# Reshaping a minibinder for an ABC transporter ATP-binding protein

The surface covered here belongs to an ABC transporter ATP-binding protein and consists mainly of loops and neighboring helices, with a mix of aromatic, aliphatic and polar side chains. The binder is a 71-residue miniprotein. Nothing was measured: every structure and outcome below is a computational prediction.

Target sequence: MASIELKNITKIFRDAKRKRDLLAIDDVSLSVEPNQFLCLLGSSGCGKSTLLNMIAGFEKPTGGSVTVGGKPVDGPGADRGMVFQQANLMPWLPVWENVAFHLRLKGWRKADRRAAAQEYIDMVGLRGFENHFPAELSGGMSQRVGIARALLLNPQVILMDEPFAALDAQTKMDMQEELVAIWQKQRCTIVFVTHSVDEALVLGTQVAVLTSRPGRVRELIDLDLPRPRDITSRQFNDHKRHILNLIREEGMQQRREARPDSLAASRLGATA

Starting binder: MTNAERLLRIVKLMLRGDTEAAEAEMAALYPKIPYEGIEAIINLARAGGIKPDEFTMETLREMYPIADKLN

Predicted starting complex, target first:
């Protein structure tokens, strides 16, 4: 398990169609202690996936620095496991080969890869499905394969990009419970991107509420909530109300600033 | 340059973090190659910590056995 540190992160994207630079991330600093379950919460366009990709080493910041376990992130690495929103399973390979796929790329023998995969297949509750192909799996089962694959390389940090967004409510709840159990047993550090307030409160030890356009940290909230999480408790709903108010305030401010009326009001304001 | 070679170049650019250059190359290749397959290849290479210099045509064929049918 490892710490994560973002220091004064900025990200600018060039918009070729409009011939403009887009400030996607504006001066984000964030520290995650080892074994935390951090949820990045925000609306579409807030830069939460961009920040996740910077920790993964898939995206370079325009400014600032990212470190994991005290070491600068200089590209993708196996020490940071990744679970994508789409499971990205190879449809021509069975479950066990998907789980051990990175060992295949490292030149491991088939028998050794198969033995290594079994432990993680059991861990994510897929015992008996080792020889099934992706087309035979539910969405939840496919994501379990993705989680097992991410865990197999024994990463210090696990990064998850809205991994349960496409699942029905009951399957999502089941996956959330399983993920917490895996996190508690593995004692890893997790960064989990979501747009769902309930998901962040059920999963996280911390929630970072992000603004949109540009992305900034609006508030970092330490969740003093016992496990198992009781969604009917006063403490849970106090946090939920607080976060919903932050999101509501941010949404209202963003709409006011983005509307053409704000440009027209600026001109009228000058005459008034 | 073959479509398979262009795909290899796109993956290496993405692994370097040269997203803008990779997207420009992808525009030249789309719609000849399914975008979803390209995304899966890139994501899996990234998740495995494969560096740009380690991603070869052999690596591509291991990840996507029908890559040779691209050209």
């Amino acid at each position: 398990m490892a710490s994560i540190e973002l220091k004064n992160i900025t990200k600018i994207f060039r918009d070729a169609k409009r011939k403009r630079d887009l400030l996607a991330i504006d001066d984000v600093s964030l520290s995650v202690e080892p074994n935390q379950f951090l949820c990045l919460l925000g609306s579409s366009g807030c830069g939460k996936s961009t920040l996740l990709n910077m920790i993964a080493g898939f995206e370079k910041p325009t400014g600032g620095s990212v470190t994991v376990g005290g070491k600068p992130v200089d590209g993708p690495g196996a020490d940071r496991g990744m679970v994508f929103q789409q499971a990205n399973l190879m449809p021509w390979l069975p479950v066990w080969e998907n789980v051990a796929f990175h060992l295949r790329l490292k030149g491991w023998r088939k028998a050794d890869r198969r033995a290594a995969a079994q432990e993680y297949i059991d861990m994510v509750g897929l015992r008996g499905f080792e020889n099934h192909f992706p087309a035979e799996l539910s969405g939840g089962m496919s994501q379990r394969v993705g989680i097992a694959r991410a865990l197999l390389l024994n990463p210090q940090v696990i990064l998850m990009d809205e991994p349960f967004a496409a699942l029905d409510a009951q399957t999502k709840m089941d996956m959330q419970e399983e993920l917490v159990a895996i996190w508690q047993k593995q004692r890893c550090t997790i960064v989990f991107v979501t747009h769902s307030v309930d998901e962040a409160l059920v999963l996280g030890t911390q929630v970072a509420v992000l603004t949109s356009r540009p992305g900034r940290v609006r508030e970092l909230i330490d969740l003093d909530l016992p496990r198992p999480r009781d969604i009917t408790s006063r403490q849970f709903n106090d946090h939920k109300r607080h976060i919903l108010n932050l999101i509501r305030e941010e949404g209202m401010q963003q709409r006011r600033e983005a509307r053409p009326d704000s440009l027209a009001a600026s001109r009228l304001g000058a005459t008034a | 340059m073959t479509n398979a070679e262009r795909l290899l170049r796109i993956v290496k650019l993405m692994l370097r973090g040269d997203t803008e250059a990779a997207e420009a190359e992808m525009a030249a290749l789309y719609p000849k190659i399914p975008y979803e397959g390209i995304e899966a290849i890139i994501n899996l290479a990234r998740a495995g910590g494969i560096k740009p210099d380690e991603f070869t045509m052999e690596t591509l064929r291991e990840m996507y056995p029908i890559a040779d049918k691209l050209n």

Each mutant is built on the running best and compared with it. Replacements always refer to the binder.

## R46K + G48S

What happens when helix 3 of the starting design receives lysine and serine?

Prediction: The pair is expected to help and is carried forward. The start has no reliable placement on the target. Now Lys46 rests against target Phe58 and Phe84, and Ser48 forms a hydrogen bond involving backbone with target His102. Lysine's hydrocarbon stem can suit aromatic rings, and serine may steady the helix better than glycine, but their contributions cannot be separated.

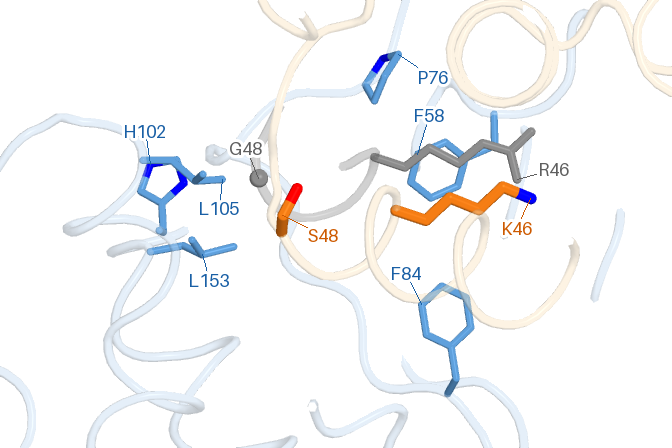
R46K + G48S near target Phe58, Phe84 and His102, with old side chains gray, new ones orange and target residues blue. Dashes in these pictures mark polar contacts in a single prediction; only those that persist from model to model count as bonds in the text.

## E20V + A47L

How do valine in helix 2 and leucine in helix 3 fare?

Prediction: The mutant scores about level with the running best, which stays. Leu47 keeps alanine's contact with target Phe84, reaches Met82 and hydrogen-bonds to His102, while Val20 gives up a faint touch on target Arg14. Elsewhere, some packing on target Pro76 and Leu105 disappears, perhaps cancelling any benefit.

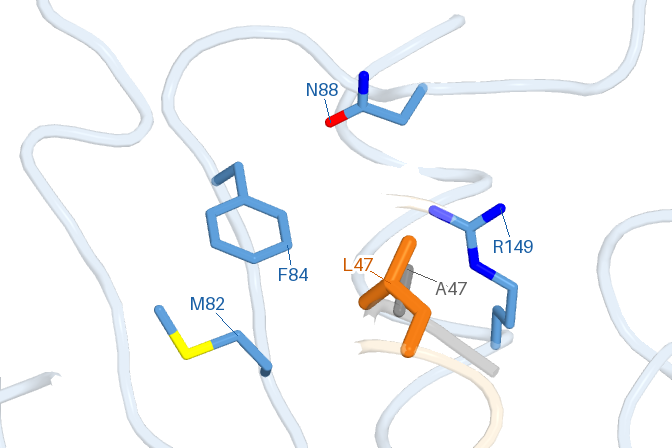
A47L beside target Met82, Phe84, Asn88 and Arg149.

## D18T + P52V + Y64F

What follows from these replacements in the binder's loops?

Prediction: A large loss, with no dependable pose; the mutant is dropped. Asp18 had formed a salt bridge with target Lys60, Pro52 lay against target Pro76, and Tyr64 grazed target Trp92. Losing aspartate's charge or proline's rigidity could each be responsible.

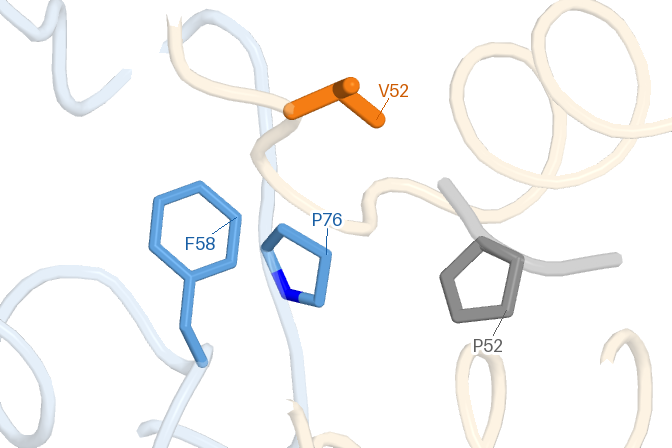
P52V, laid onto the earlier design's pose, near target Phe58 and Pro76.

## A40N

What does an amide in place of alanine do in helix 3?

Prediction: A gain, giving a new running best. Ala40 had no lasting contact, whereas Asn40 hydrogen-bonds to target Asn88, and binder Asn43 settles against target Phe84. Asparagine can both donate and accept hydrogen bonds, which probably suits the target's amide.

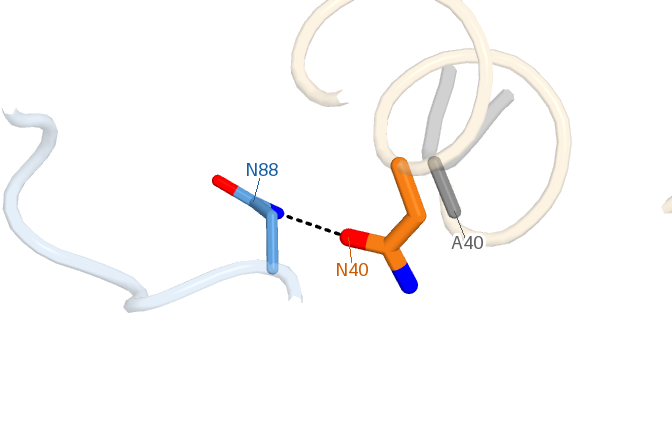
A40N beside target Asn88.

## T19D + E54W + T59R

How does the design respond to these changes in helix 2, a loop and helix 4?

Prediction: It scores far below the running best and is discarded, having no trustworthy pose. Tryptophan cannot keep Glu54's salt bridge to target Lys106. Arg59 brings charge where threonine met target Leu105, and Asp19 puts an acid where threonine brushed target Phe58 and Glu59. Any of these might contribute.

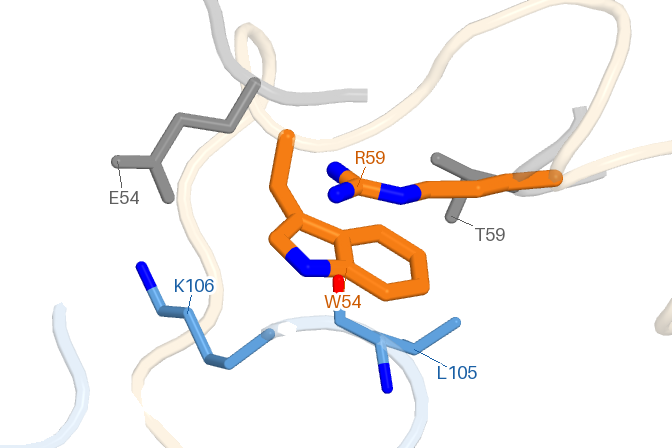
E54W + T59R, laid onto the earlier design's pose, near target Leu105 and Lys106.

## N43D + K51Y

What comes of an acid in helix 3 and an aromatic ring in the following loop?

Prediction: These are expected to hurt and are not kept. Lys51 only skimmed target Pro76; Tyr51 lies against Pro76, Gly77, Ala78 and His102 and hydrogen-bonds to the Ala78 backbone. However, Asp43 leaves target Phe84, binder Asn40 and Ser48 lose their hydrogen bonds, and binder Leu44 leaves target Met90. Although binder Ala47 also gains contacts, the additions apparently fail to repay these losses.

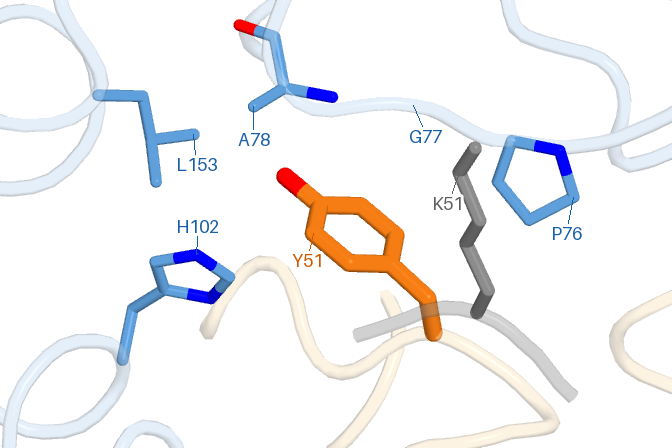
K51Y near target Pro76, Gly77, Ala78 and His102.

## R16N + T59M + I66M

Where does the design stand with asparagine in helix 1 and methionines in helix 4 and the final loop?

Prediction: Above the running best, which it replaces. Met59 retains threonine's contact with target Leu105, and its longer nonpolar chain may fit better. Position 16 remains marginal and position 66 has no stable contact. Binder Asn40 and Asn43 now pack against target Asn88, yet the salt bridges to target Lys60 and Lys106 lapse, so the contacts explain the gain only partly.

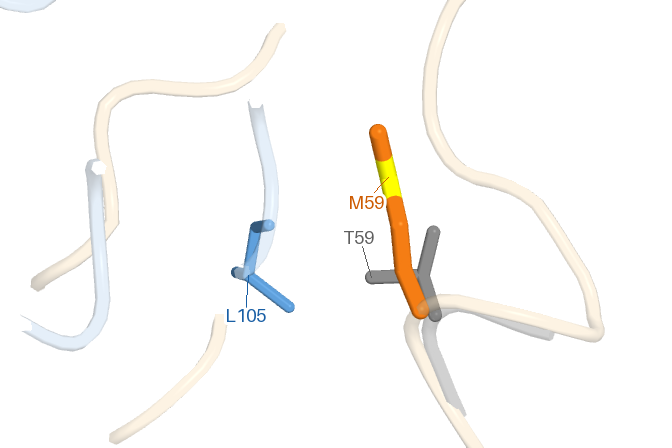
T59M beside target Leu105.

## M14K + T19S + F55L

What is the effect of these replacements in helix 1, helix 2 and a loop?

Prediction: The set is expected to help and is retained. Lys14 grazes target Phe58 as methionine did, Ser19 just reaches target Glu59, and position 55 still lacks a lasting contact. The benefit may be indirect: binder Asp18 and Glu54 recover their salt bridges and binder Lys51 meets target Gly77, though packing on target Asn88 fades.

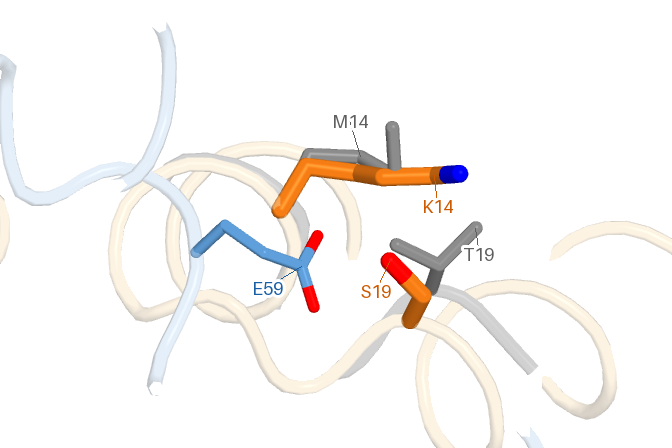
M14K + T19S, with target Glu59.

## N40H + K46H

How does helix 3 take a pair of histidines?

Prediction: A large loss, so the running best stands. By now Asn40 only brushes target Asn88, while His40 packs against it and forms a hydrogen bond. His46 keeps lysine's partners, target Phe58 and Phe84. Binder Leu15 does lose target Phe58, but the contacts do not readily explain so steep a drop.

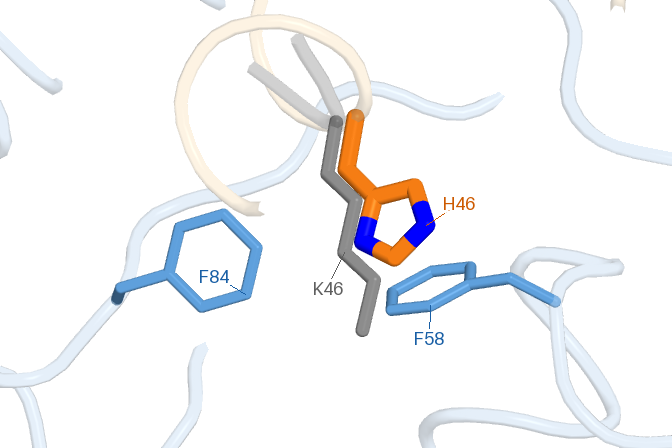
K46H beside target Phe58 and Phe84.

## D18E + K46R + A47F

What happens with larger side chains in the first loop and helix 3?

Prediction: The mutant scores far below the running best and is set aside. Glu18 keeps aspartate's charge but loses the salt bridge to target Lys60. Arg46 holds target Phe58 but not Phe84. Phe47 presses on target Met82, Phe84, Asn88 and Arg149, where alanine made only light contact. The bulk may displace the binder, since its Leu15 and Lys51 also lose their packing.

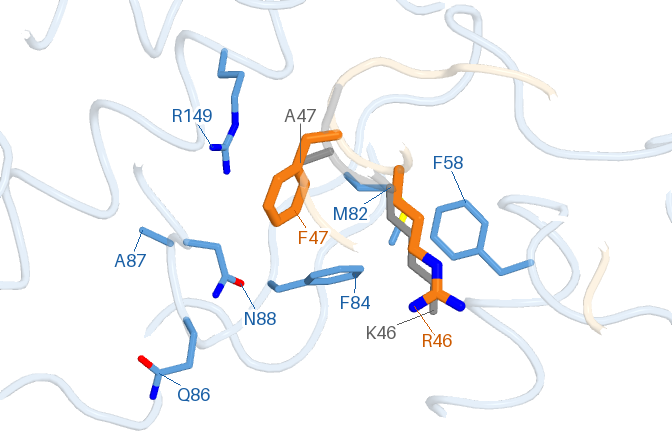
A47F + K46R near target Phe58, Met82, Phe84, Asn88 and Arg149.

## L44E + I50F + P65M

What results from exchanging these nonpolar residues in helix 3 and the later loops?

Prediction: The combination is expected to hurt greatly and is dropped, with no credible pose remaining. Leu44, Ile50 and Pro65 had rested on target Met90, Leu105 and Trp92, respectively. Burying glutamate's charge against methionine is probably costly, though the altered loop side chains may share the blame.

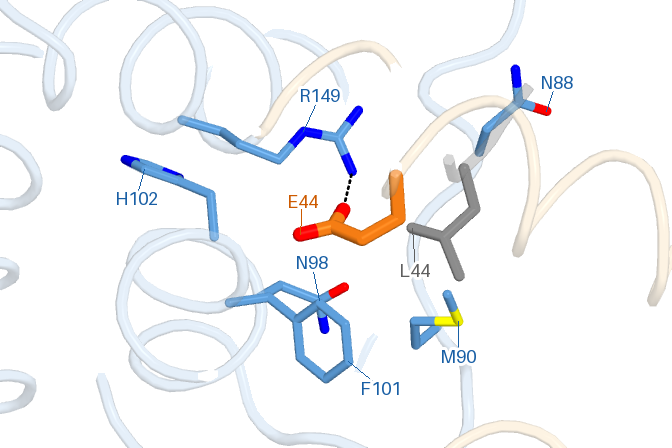
L44E near target Asn88, Met90, Phe101 and Arg149.

## L44Y + K51R

How do tyrosine in helix 3 and arginine in the next loop compare?

Prediction: They bring a gain and join the running best. Leucine contacted target Met90, whereas Tyr44 spans Asn88, Met90 and Trp92. Binder Ala47 settles on target Phe84 and Arg149, and binder Asn43 shifts from Phe84 to Asn88. Arg51 only skims the loop around target Gly77, where lysine had packed. Tyrosine's broad ring is the likelier contributor, though it is not tested alone.

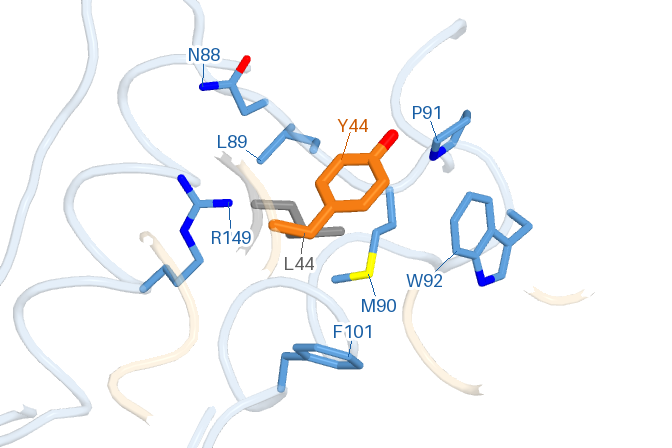
L44Y near target Asn88, Met90 and Trp92.

## Y44F + I50N

What follows when helix 3 loses a hydroxyl and the next loop gains an amide?

Prediction: A loss, and neither replacement is kept. Phe44 stays on target Met90 but trades Asn88 and Trp92 for Asn98 and Phe101. Asn50 keeps target Leu105 but loses Lys106, and binder Glu62 leaves Leu105. New hydrogen bonds from binder Asn40 do not appear to compensate. The hydroxyl may help orient the ring, or position 50 may need a nonpolar group.

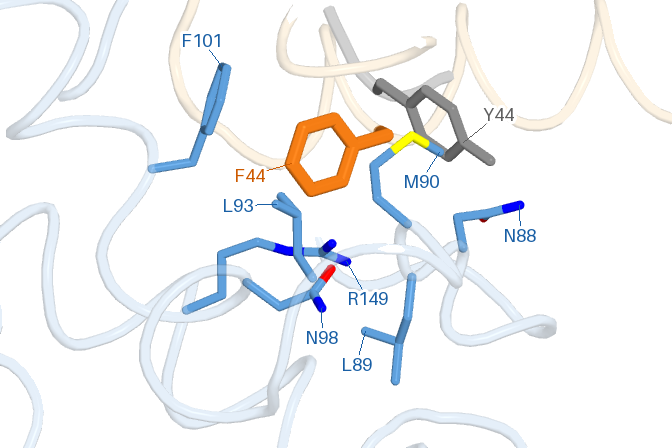
Y44F near target Asn88, Met90, Asn98 and Phe101.

## K46I

How does a branched nonpolar side chain serve at this helix 3 position?

Prediction: It scores below the running best, so lysine stays. Ile46 keeps target Phe58 and Phe84 and adds Met82. However, binder Leu15 moves from target Phe58 to Pro76, and binder Ile50 loses target Lys106. Lysine's slender, flexible chain may fit here better than isoleucine's, or than the histidine and arginine tried in combinations.

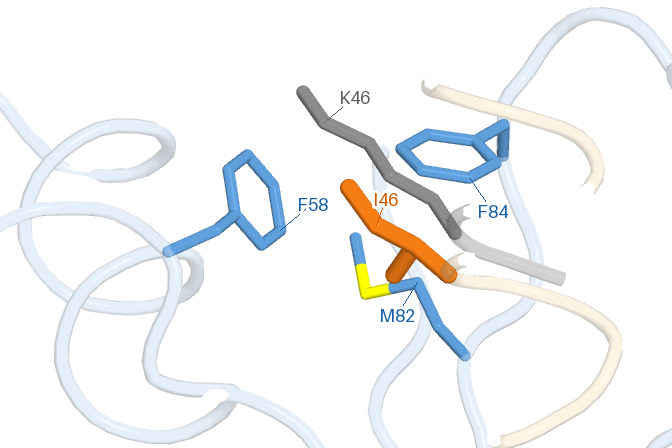
K46I beside target Phe58, Met82 and Phe84.

## The resulting design

The overall best is the L44Y + K51R mutant, which also carries R46K + G48S, A40N, R16N + T59M + I66M and M14K + T19S + F55L. It scores far above the start, with a confidently predicted interface.

Final binder: MTNAERLLRIVKLKLNGDSEAAEAEMAALYPKIPYEGIENIINYAKASGIRPDELTMEMLREMYPMADKLN

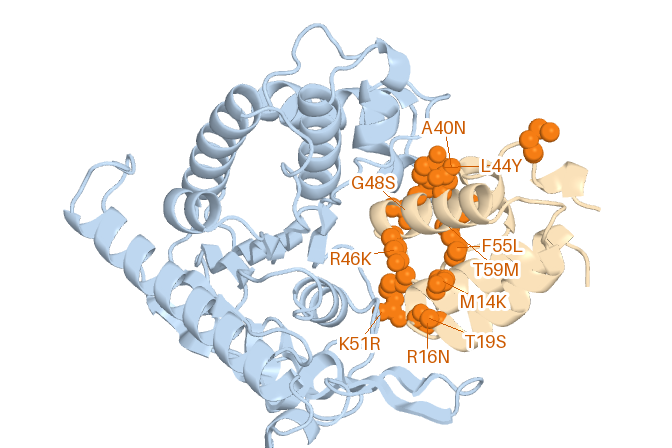
The final complex, with the target pale blue, the binder pale orange and side chains that differ from the start as orange spheres.

## What this target wants

The predictions favor an interface centered on binder helix 3: tyrosine at 44 across target Asn88, Met90 and Trp92, lysine at 46 against target Phe58 and Phe84, and alanine at 47 by target Phe84 and Arg149. Neutral polar residues accompany them, with asparagines at 40 and 43 and Ser48 bonded to target His102.

Around this core, the favored design places nonpolar Leu15 on target Phe58, Ile50 and Met59 on target Leu105, Met63 on target Phe101, and prolines 52 and 65 on target Pro76 and Trp92. Binder Gly49 bonds backbone to backbone with target Ala78. Acidic Asp18, Glu54 and Glu62 pair with target Lys60, Lys106 and Arg104, respectively.

The predictions argue against isoleucine at 46. Less certainly, because the replacements came in groups, they disfavor acids at 43 or 44, phenylalanine at 47, and replacing Asp18, Ile50, Glu54 or the interface prolines. Extra contacts at one position often bring no predicted gain when established ones are lost elsewhere.